User: The target is an Apea-like HEPN domain-containing protein from Pseudomonadota.

Target sequence: MIQLQDYFRSRVSQAAYDLFAVFSRFEYAMKKGGFRRGENADAAWTKFANHLPADIFPRLRATSDVAIYFDAPPDRLVADTGEGVRWSGKPTTPTTMPELLDCIKIARNNLFHGDKRHDNRRDTELMVAALFVLNHIYESIEYDPKFDAFISEMEYGL

Starting minibinder: SSEYLDEMFEFVFSFFVAIFAQVFSSEESRELFEEFAEELREELEEVFDSVFFGSDSGDFDESLDRLYSRAFDAFNDLFPEFRRRFRSQ

This is the structural model for those sequences.
Amino acid sequence: MIQLQDYFRSRVSQAAYDLFAVFSRFEYAMKKGGFRRGENADAAWTKFANHLPADIFPRLRATSDVAIYFDAPPDRLVADTGEGVRWSGKPTTPTTMPELLDCIKIARNNLFHGDKRHDNRRDTELMVAALFVLNHIYESIEYDPKFDAFISEMEYGL
Amino acid sequence: SSEYLDEMFEFVFSFFVAIFAQVFSSEESRELFEEFAEELREELEEVFDSVFFGSDSGDFDESLDRLYSRAFDAFNDLFPEFRRRFRSQ
Repeated sequence: MIQLQDYFRSRVSQAAYDLFAVFSRFEYAMKKGGFRRGENADAAWTKFANHLPADIFPRLRATSDVAIYFDAPPDRLVADTGEGVRWSGKPTTPTTMPELLDCIKIARNNLFHGDKRHDNRRDTELMVAALFVLNHIYESIEYDPKFDAFISEMEYGL
Repeated sequence: SSEYLDEMFEFVFSFFVAIFAQVFSSEESRELFEEFAEELREELEEVFDSVFFGSDSGDFDESLDRLYSRAFDAFNDLFPEFRRRFRSQ
């Protein structure tokens, strides 16, 4: 039998694997690094985004590397009757850093929808652009003392 | 109804196993790899039950957010221990 990673690489692009790993690592590090919402122990993306340098979003808005999130943002899956799901039909163009990160979270959540062997160009572009955003944020805050705990947790155990 | 969730579980589980396998050589650590996979499966089953079958299930999108966040928490809590044990082999 081939190894499981070989099986799933035939179904999911490398960009999707990379985004899942990086985005999930951000959430882990945020929760351990002072950016968590209390009761549910969820990552506090809005709090994290509000601590970022204010010029990050305008720079990201202006670059072609991220344009897909502004020109054709991902749609959200919502519950349908019973246990089914459907597309909302109302994708939202981000106008703030928290909203851009929410779009990236939506793109990550959509990874597991349906028989997406059709990992078409659009899905790959969404994942590559999301990785660009997260890398840009990481590089922008790597040496910022406000994020020392977060950065330490990003590197823990890896 | 539960077929969708079963497929999602197997995909998420296999995805984390694939991440672990990328970090470690599969030959040196087959037994340790299998032990990691078993412990991860058990934790992910508890996460899935809590997120999708608990009384506090919310919007589907919010449930997906919680699923990934808690699944990766489980992975990150297990990974350093298994890395240490791998090194001690």

All structures and binding outcomes here are computational predictions, and none has been measured.

Is the effect of F15→M + N76→V on the binder's affinity positive, negative or null?

Model: Positive, as predicted. The starting design has no reliable placement on the target, but this candidate does. M15 on binder helix 1 lies against target F8, V12 and F20, while V76 on helix 3 meets target Y28. Both suit these largely hydrophobic partners, though this comparison cannot divide the credit. The candidate becomes the reference, on which further replacements are made.

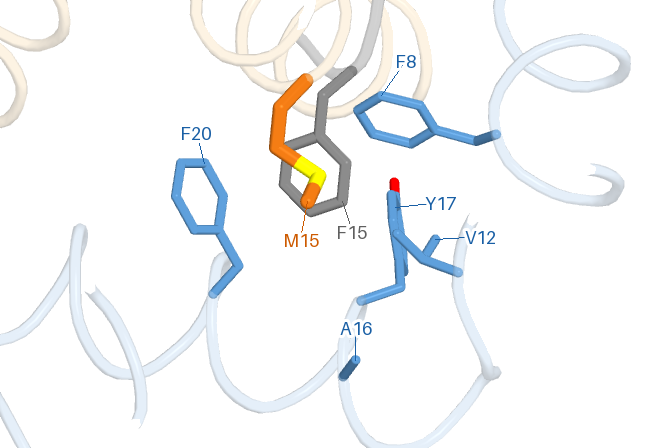
F15→M beside target F8, V12 and F20, with the old side chain gray, the new one orange and target residues blue. Dashes in these pictures mark polar contacts in a single prediction; the text follows the consensus of the predictions, so the two can differ.

User: Does the P80→R candidate bind more tightly than the reference?

Model: Yes, it is predicted to bind far more tightly. Proline makes no consistent target contact, whereas arginine hydrogen-bonds to target Y28 and the G157 backbone and rests against Y156. Removing proline may also steady helix 3. The gain comes despite binder D61 and D65 losing links to target N109 and R108, respectively. R80 is carried forward.

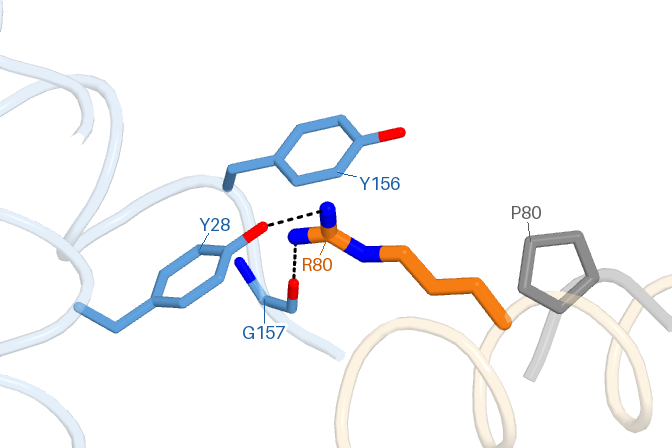
P80→R with target Y28, Y156 and G157.

User: Is E7→Q + R80→Y harmful or helpful to the complex?

Model: Harmful in the prediction, so neither is kept. Q7 touches target F112 just as E7 does. Y80 still meets target Y156 but lacks arginine's hydrogen bonds, and binder R83 loses its bond to the target L158 backbone. That points toward position 80, although neither replacement is tested alone.

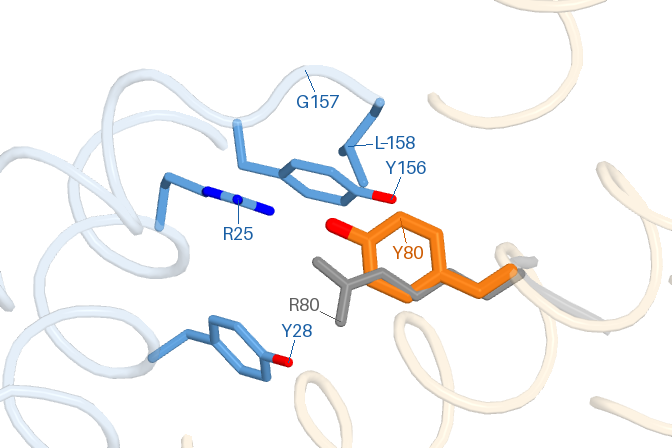
R80→Y with target Y28, Y156, G157 and L158.

User: Say the binder carries A21→S. Gain, loss or no real change?

Model: No real change in predicted binding. Alanine on helix 1 only grazes target Q5, and serine's closer contact appears to add little. The reference keeps A21.

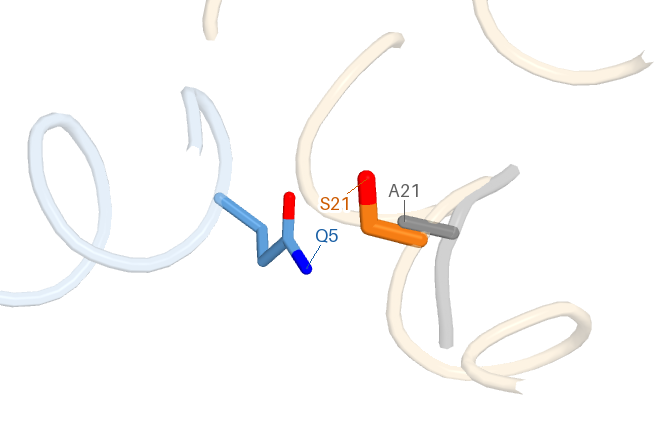
A21→S beside target Q5.

User: Is the effect of Y68→F positive, negative or null?

Model: Negative, by the prediction, so Y68 stays. This helix 3 tyrosine sits against target F20, R108 and N109. Without its hydroxyl, the ring trades F20 for target F112, which in turn loses binder Y4 and E7 and meets binder V12. The hydroxyl may help orient the ring.

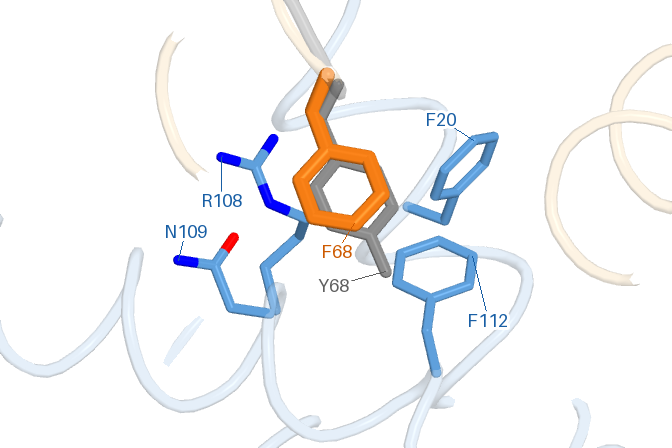
Y68→F among target F20, R108, N109 and F112.

User: Does D65→L make binding tighter?

Model: No, predicted binding is far weaker, and the candidate has no dependable docked position. D65 on helix 3 forms a salt bridge with target K105 and a hydrogen bond with N109. Leucine's side chain can do neither, suggesting that this spot needs a polar group. The reference is unchanged.

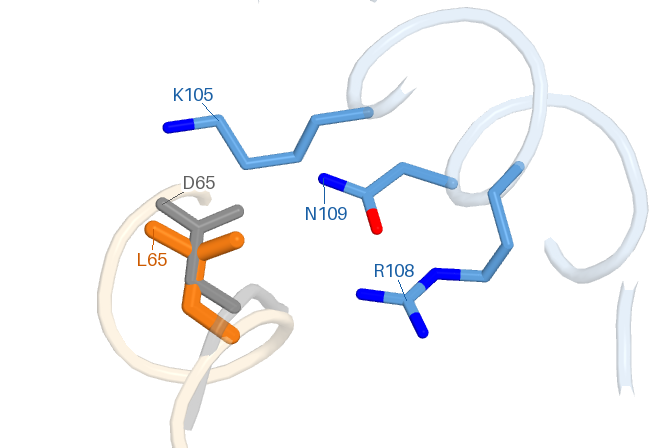
D65→L with target K105, R108 and N109.

User: Does F72→N harm or help?

Model: Neither; it is predicted to be roughly neutral. The helix 3 phenylalanine covers target S24, R25 and Y28. Asparagine contacts only S24 but hydrogen-bonds to its backbone, perhaps offsetting the lost packing. F72 remains.

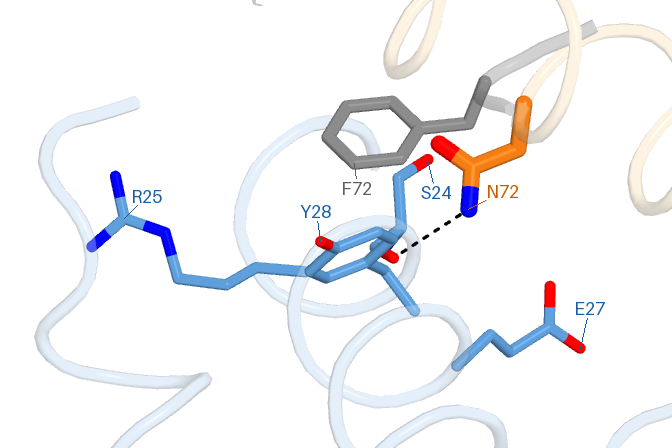
F72→N with target S24, R25 and Y28.

User: Suppose the replacement is F60→S. Gain, loss or no real change?

Model: A large predicted loss, leaving no credible binding arrangement. F60 on helix 3 nestles against target strand residues L77, V78, A79 and V85. Small, polar serine cannot cover that hydrophobic patch, so it probably removes an anchor. F60 stays.

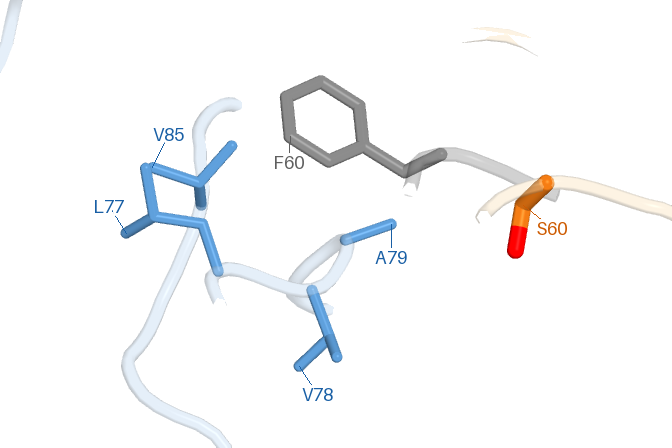
F60→S, overlaid on the reference's pose, with target L77, V78, A79 and V85.

User: Is F79→M positive, negative or null for affinity?

Model: Null, as computed. Either side chain reaches from helix 3 to target L158, which seems content with a flexible hydrophobic partner in place of a ring. The reference retains F79.

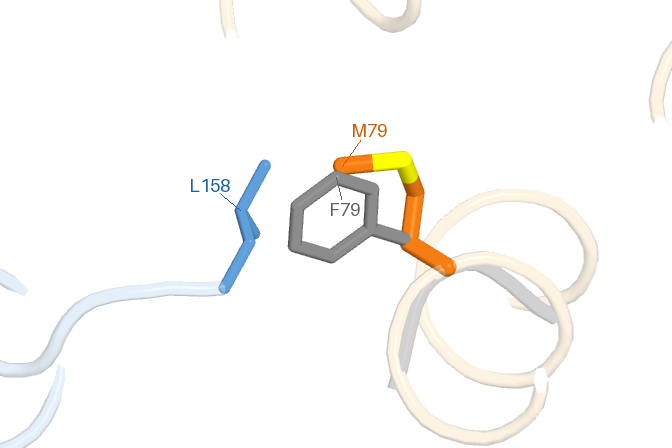
F79→M beside target L158.

User: Does the Y68→T candidate bind more tightly?

Model: No, binding is expected to weaken, and it is set aside. Threonine hydrogen-bonds to target R108 and touches F112 but gives up F20 and N109. As with phenylalanine here, binder Y4 and E7 lose target F112. Tyrosine's reach to target F20 may be what both replacements lack.

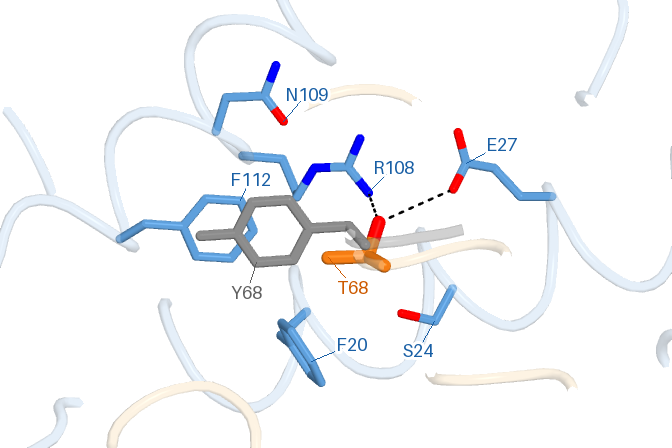
Y68→T among target F20, R108, N109 and F112.

User: Is S69→V harmful or helpful?

Model: Very harmful in the prediction. Serine on helix 3 hydrogen-bonds to target K31 through both its backbone and its hydroxyl. Valine merely leans on target E27 and K31, probably crowding charged groups that it cannot satisfy. S69 is retained.

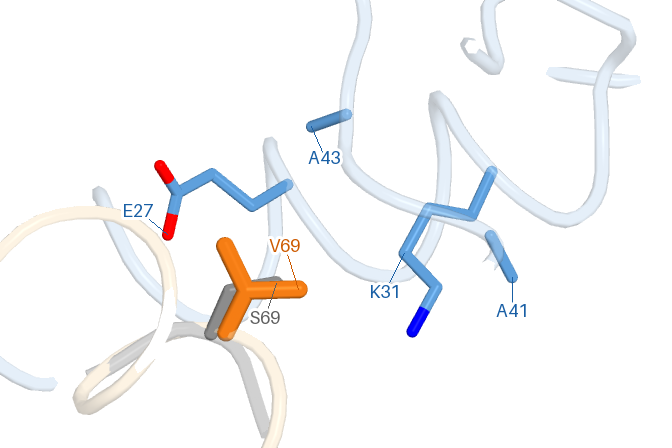
S69→V with target E27 and K31.

User: With R70→F, is there a gain, a loss or no real change?

Model: A predicted loss, so R70 stays. This helix 3 arginine only brushes target K31, N40 and D42, and phenylalanine finds no lasting partner. Those light contacts explain little, though neighboring binder S69 also loses its backbone hydrogen bond to target K31, which may matter.

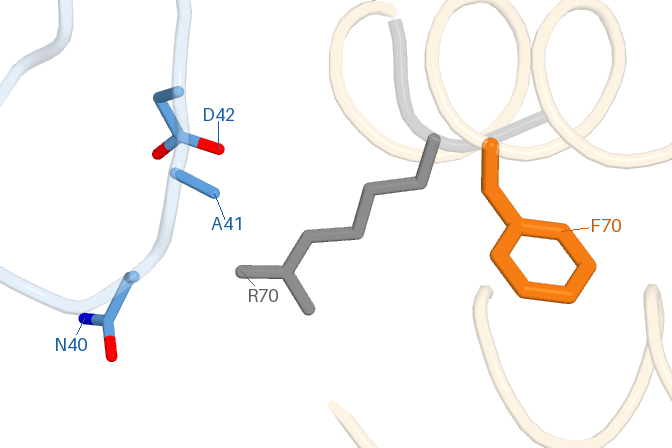
R70→F near target N40, A41 and D42.

User: Is the effect of D65→N positive, negative or null?

Model: Positive for predicted affinity, and this becomes the reference. Asparagine gives up the salt bridge with target K105 but still touches it and keeps the hydrogen bond to N109. Taken with leucine's result, this suggests hydrogen bonding matters more here than charge. The gain itself may arise elsewhere, as binder S2, Y4 and E7 pick up target E83, G84 and H113, respectively.

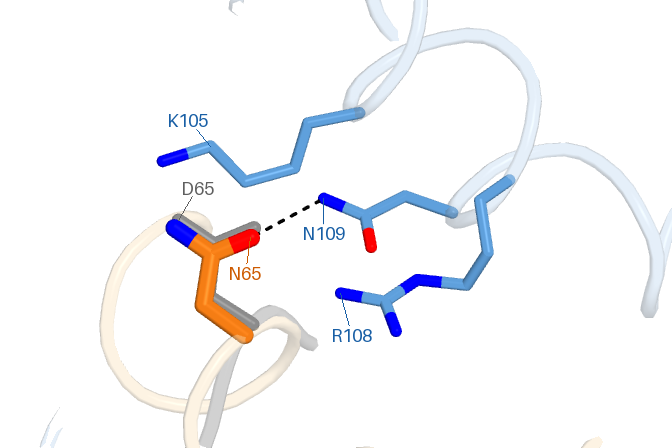
D65→N with target K105, R108 and N109.

User: Does V76→N bind more tightly than the reference?

Model: No, modelled binding is far weaker. Valine lies against target Y28 and L158. Restoring the original asparagine adds a hydrogen bond to target R25, but the L158 contact disappears and the binder shifts. This isolates V76 as valuable in the reference, probably for its hydrophobic fit, and it stays.

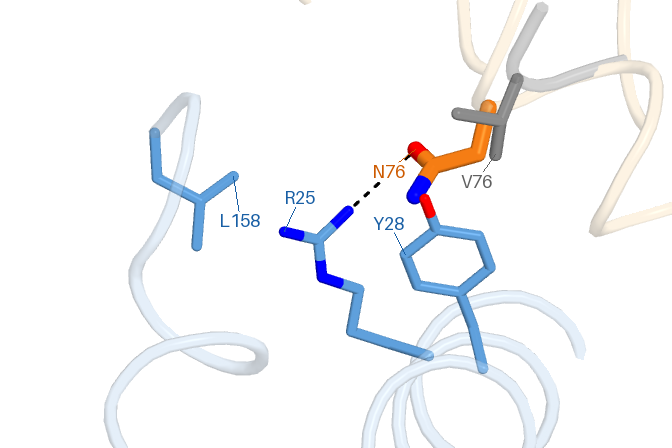
V76→N with target R25, Y28 and L158.

User: Would S69→Q harm or help the complex?

Model: It is predicted to harm it. Glutamine hydrogen-bonds to target E27 and the A43 backbone, but like valine it forfeits the bonds to K31. Binder S2, Y4 and E7 also lose their recently gained contacts. The smaller serine seems to fit better and is kept.

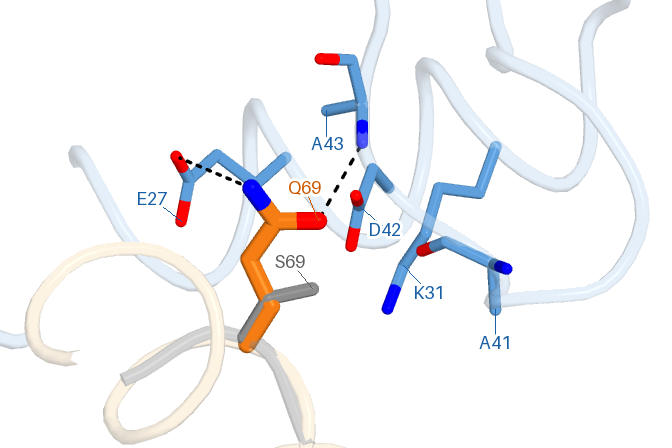
S69→Q with target E27, K31, D42 and A43.

User: Say the binder takes A21→E + D61→E. Gain, loss or no real change?

Model: A loss in computed binding, so both are dropped. In this reference A21 rests on target L4, whereas E21 only skims Q5. On helix 3, E61 preserves aspartate's salt bridge with target R76 but comes near the like charge of target D102. Lost packing, repulsion or both could be responsible.

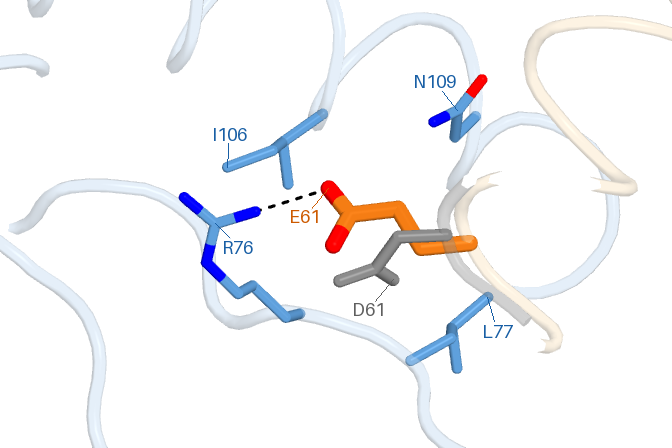
D61→E with target R76, L77, I106 and N109.

User: Is Y4→E positive, negative or null?

Model: Negative, according to the prediction. The helix 1 tyrosine lies across target E83, G84 and V85. Glutamate substitutes a hydrogen bond to the V85 backbone, while binder S2 loses target E83 and binder E7 loses its packing against target F112 and H113. The broad ring probably helps seat this end of the helix, and Y4 stays.

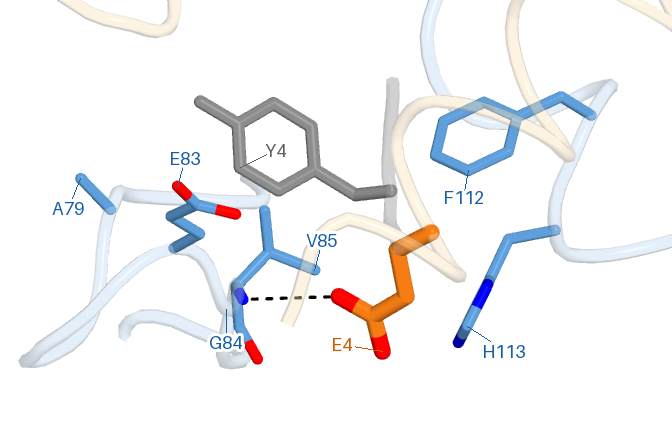
Y4→E with target E83, G84, V85, F112 and H113.

User: Which design is best overall, and what does this target want from a binder?

Model: The best carries F15→M + D65→N + N76→V + P80→R. It is predicted to bind far better than the start, with a confidently modelled interface.

Final sequence: SSEYLDEMFEFVFSMFVAIFAQVFSSEESRELFEEFAEELREELEEVFDSVFFGSDSGDFDESLNRLYSRAFDAFVDLFREFRRRFRSQ

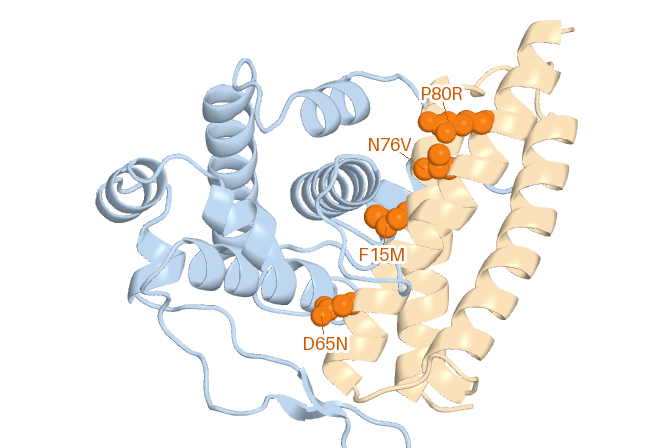
The final complex, with the target pale blue, the binder pale orange and side chains that differ from the start as orange spheres.

The predictions favor an interface carried by binder helices 1 and 3. On helix 1, they favor aromatic Y4 over target E83 to V85. Hydrophobic F11 and M15 cover target V12 and F20, though neither is tested alone. On helix 3, they favor bulky F60 on the target's strands, tyrosine at 68 reaching target F20, and hydrophobic V76 against target Y28 and L158.

Among the polar positions, they favor neutral N65 hydrogen-bonding to target N109, small S69 at target K31, arginine at 70 near target N40, and R80 bonding to target Y28. Binder positions 21, 72 and 79 tolerate serine, asparagine and methionine, respectively.

They disfavor proline at 80, hydrophobic replacements at 65, 69 or 70, and trading the packing at 4, 60, 68 or 76 for polar side chains, even when a new hydrogen bond forms.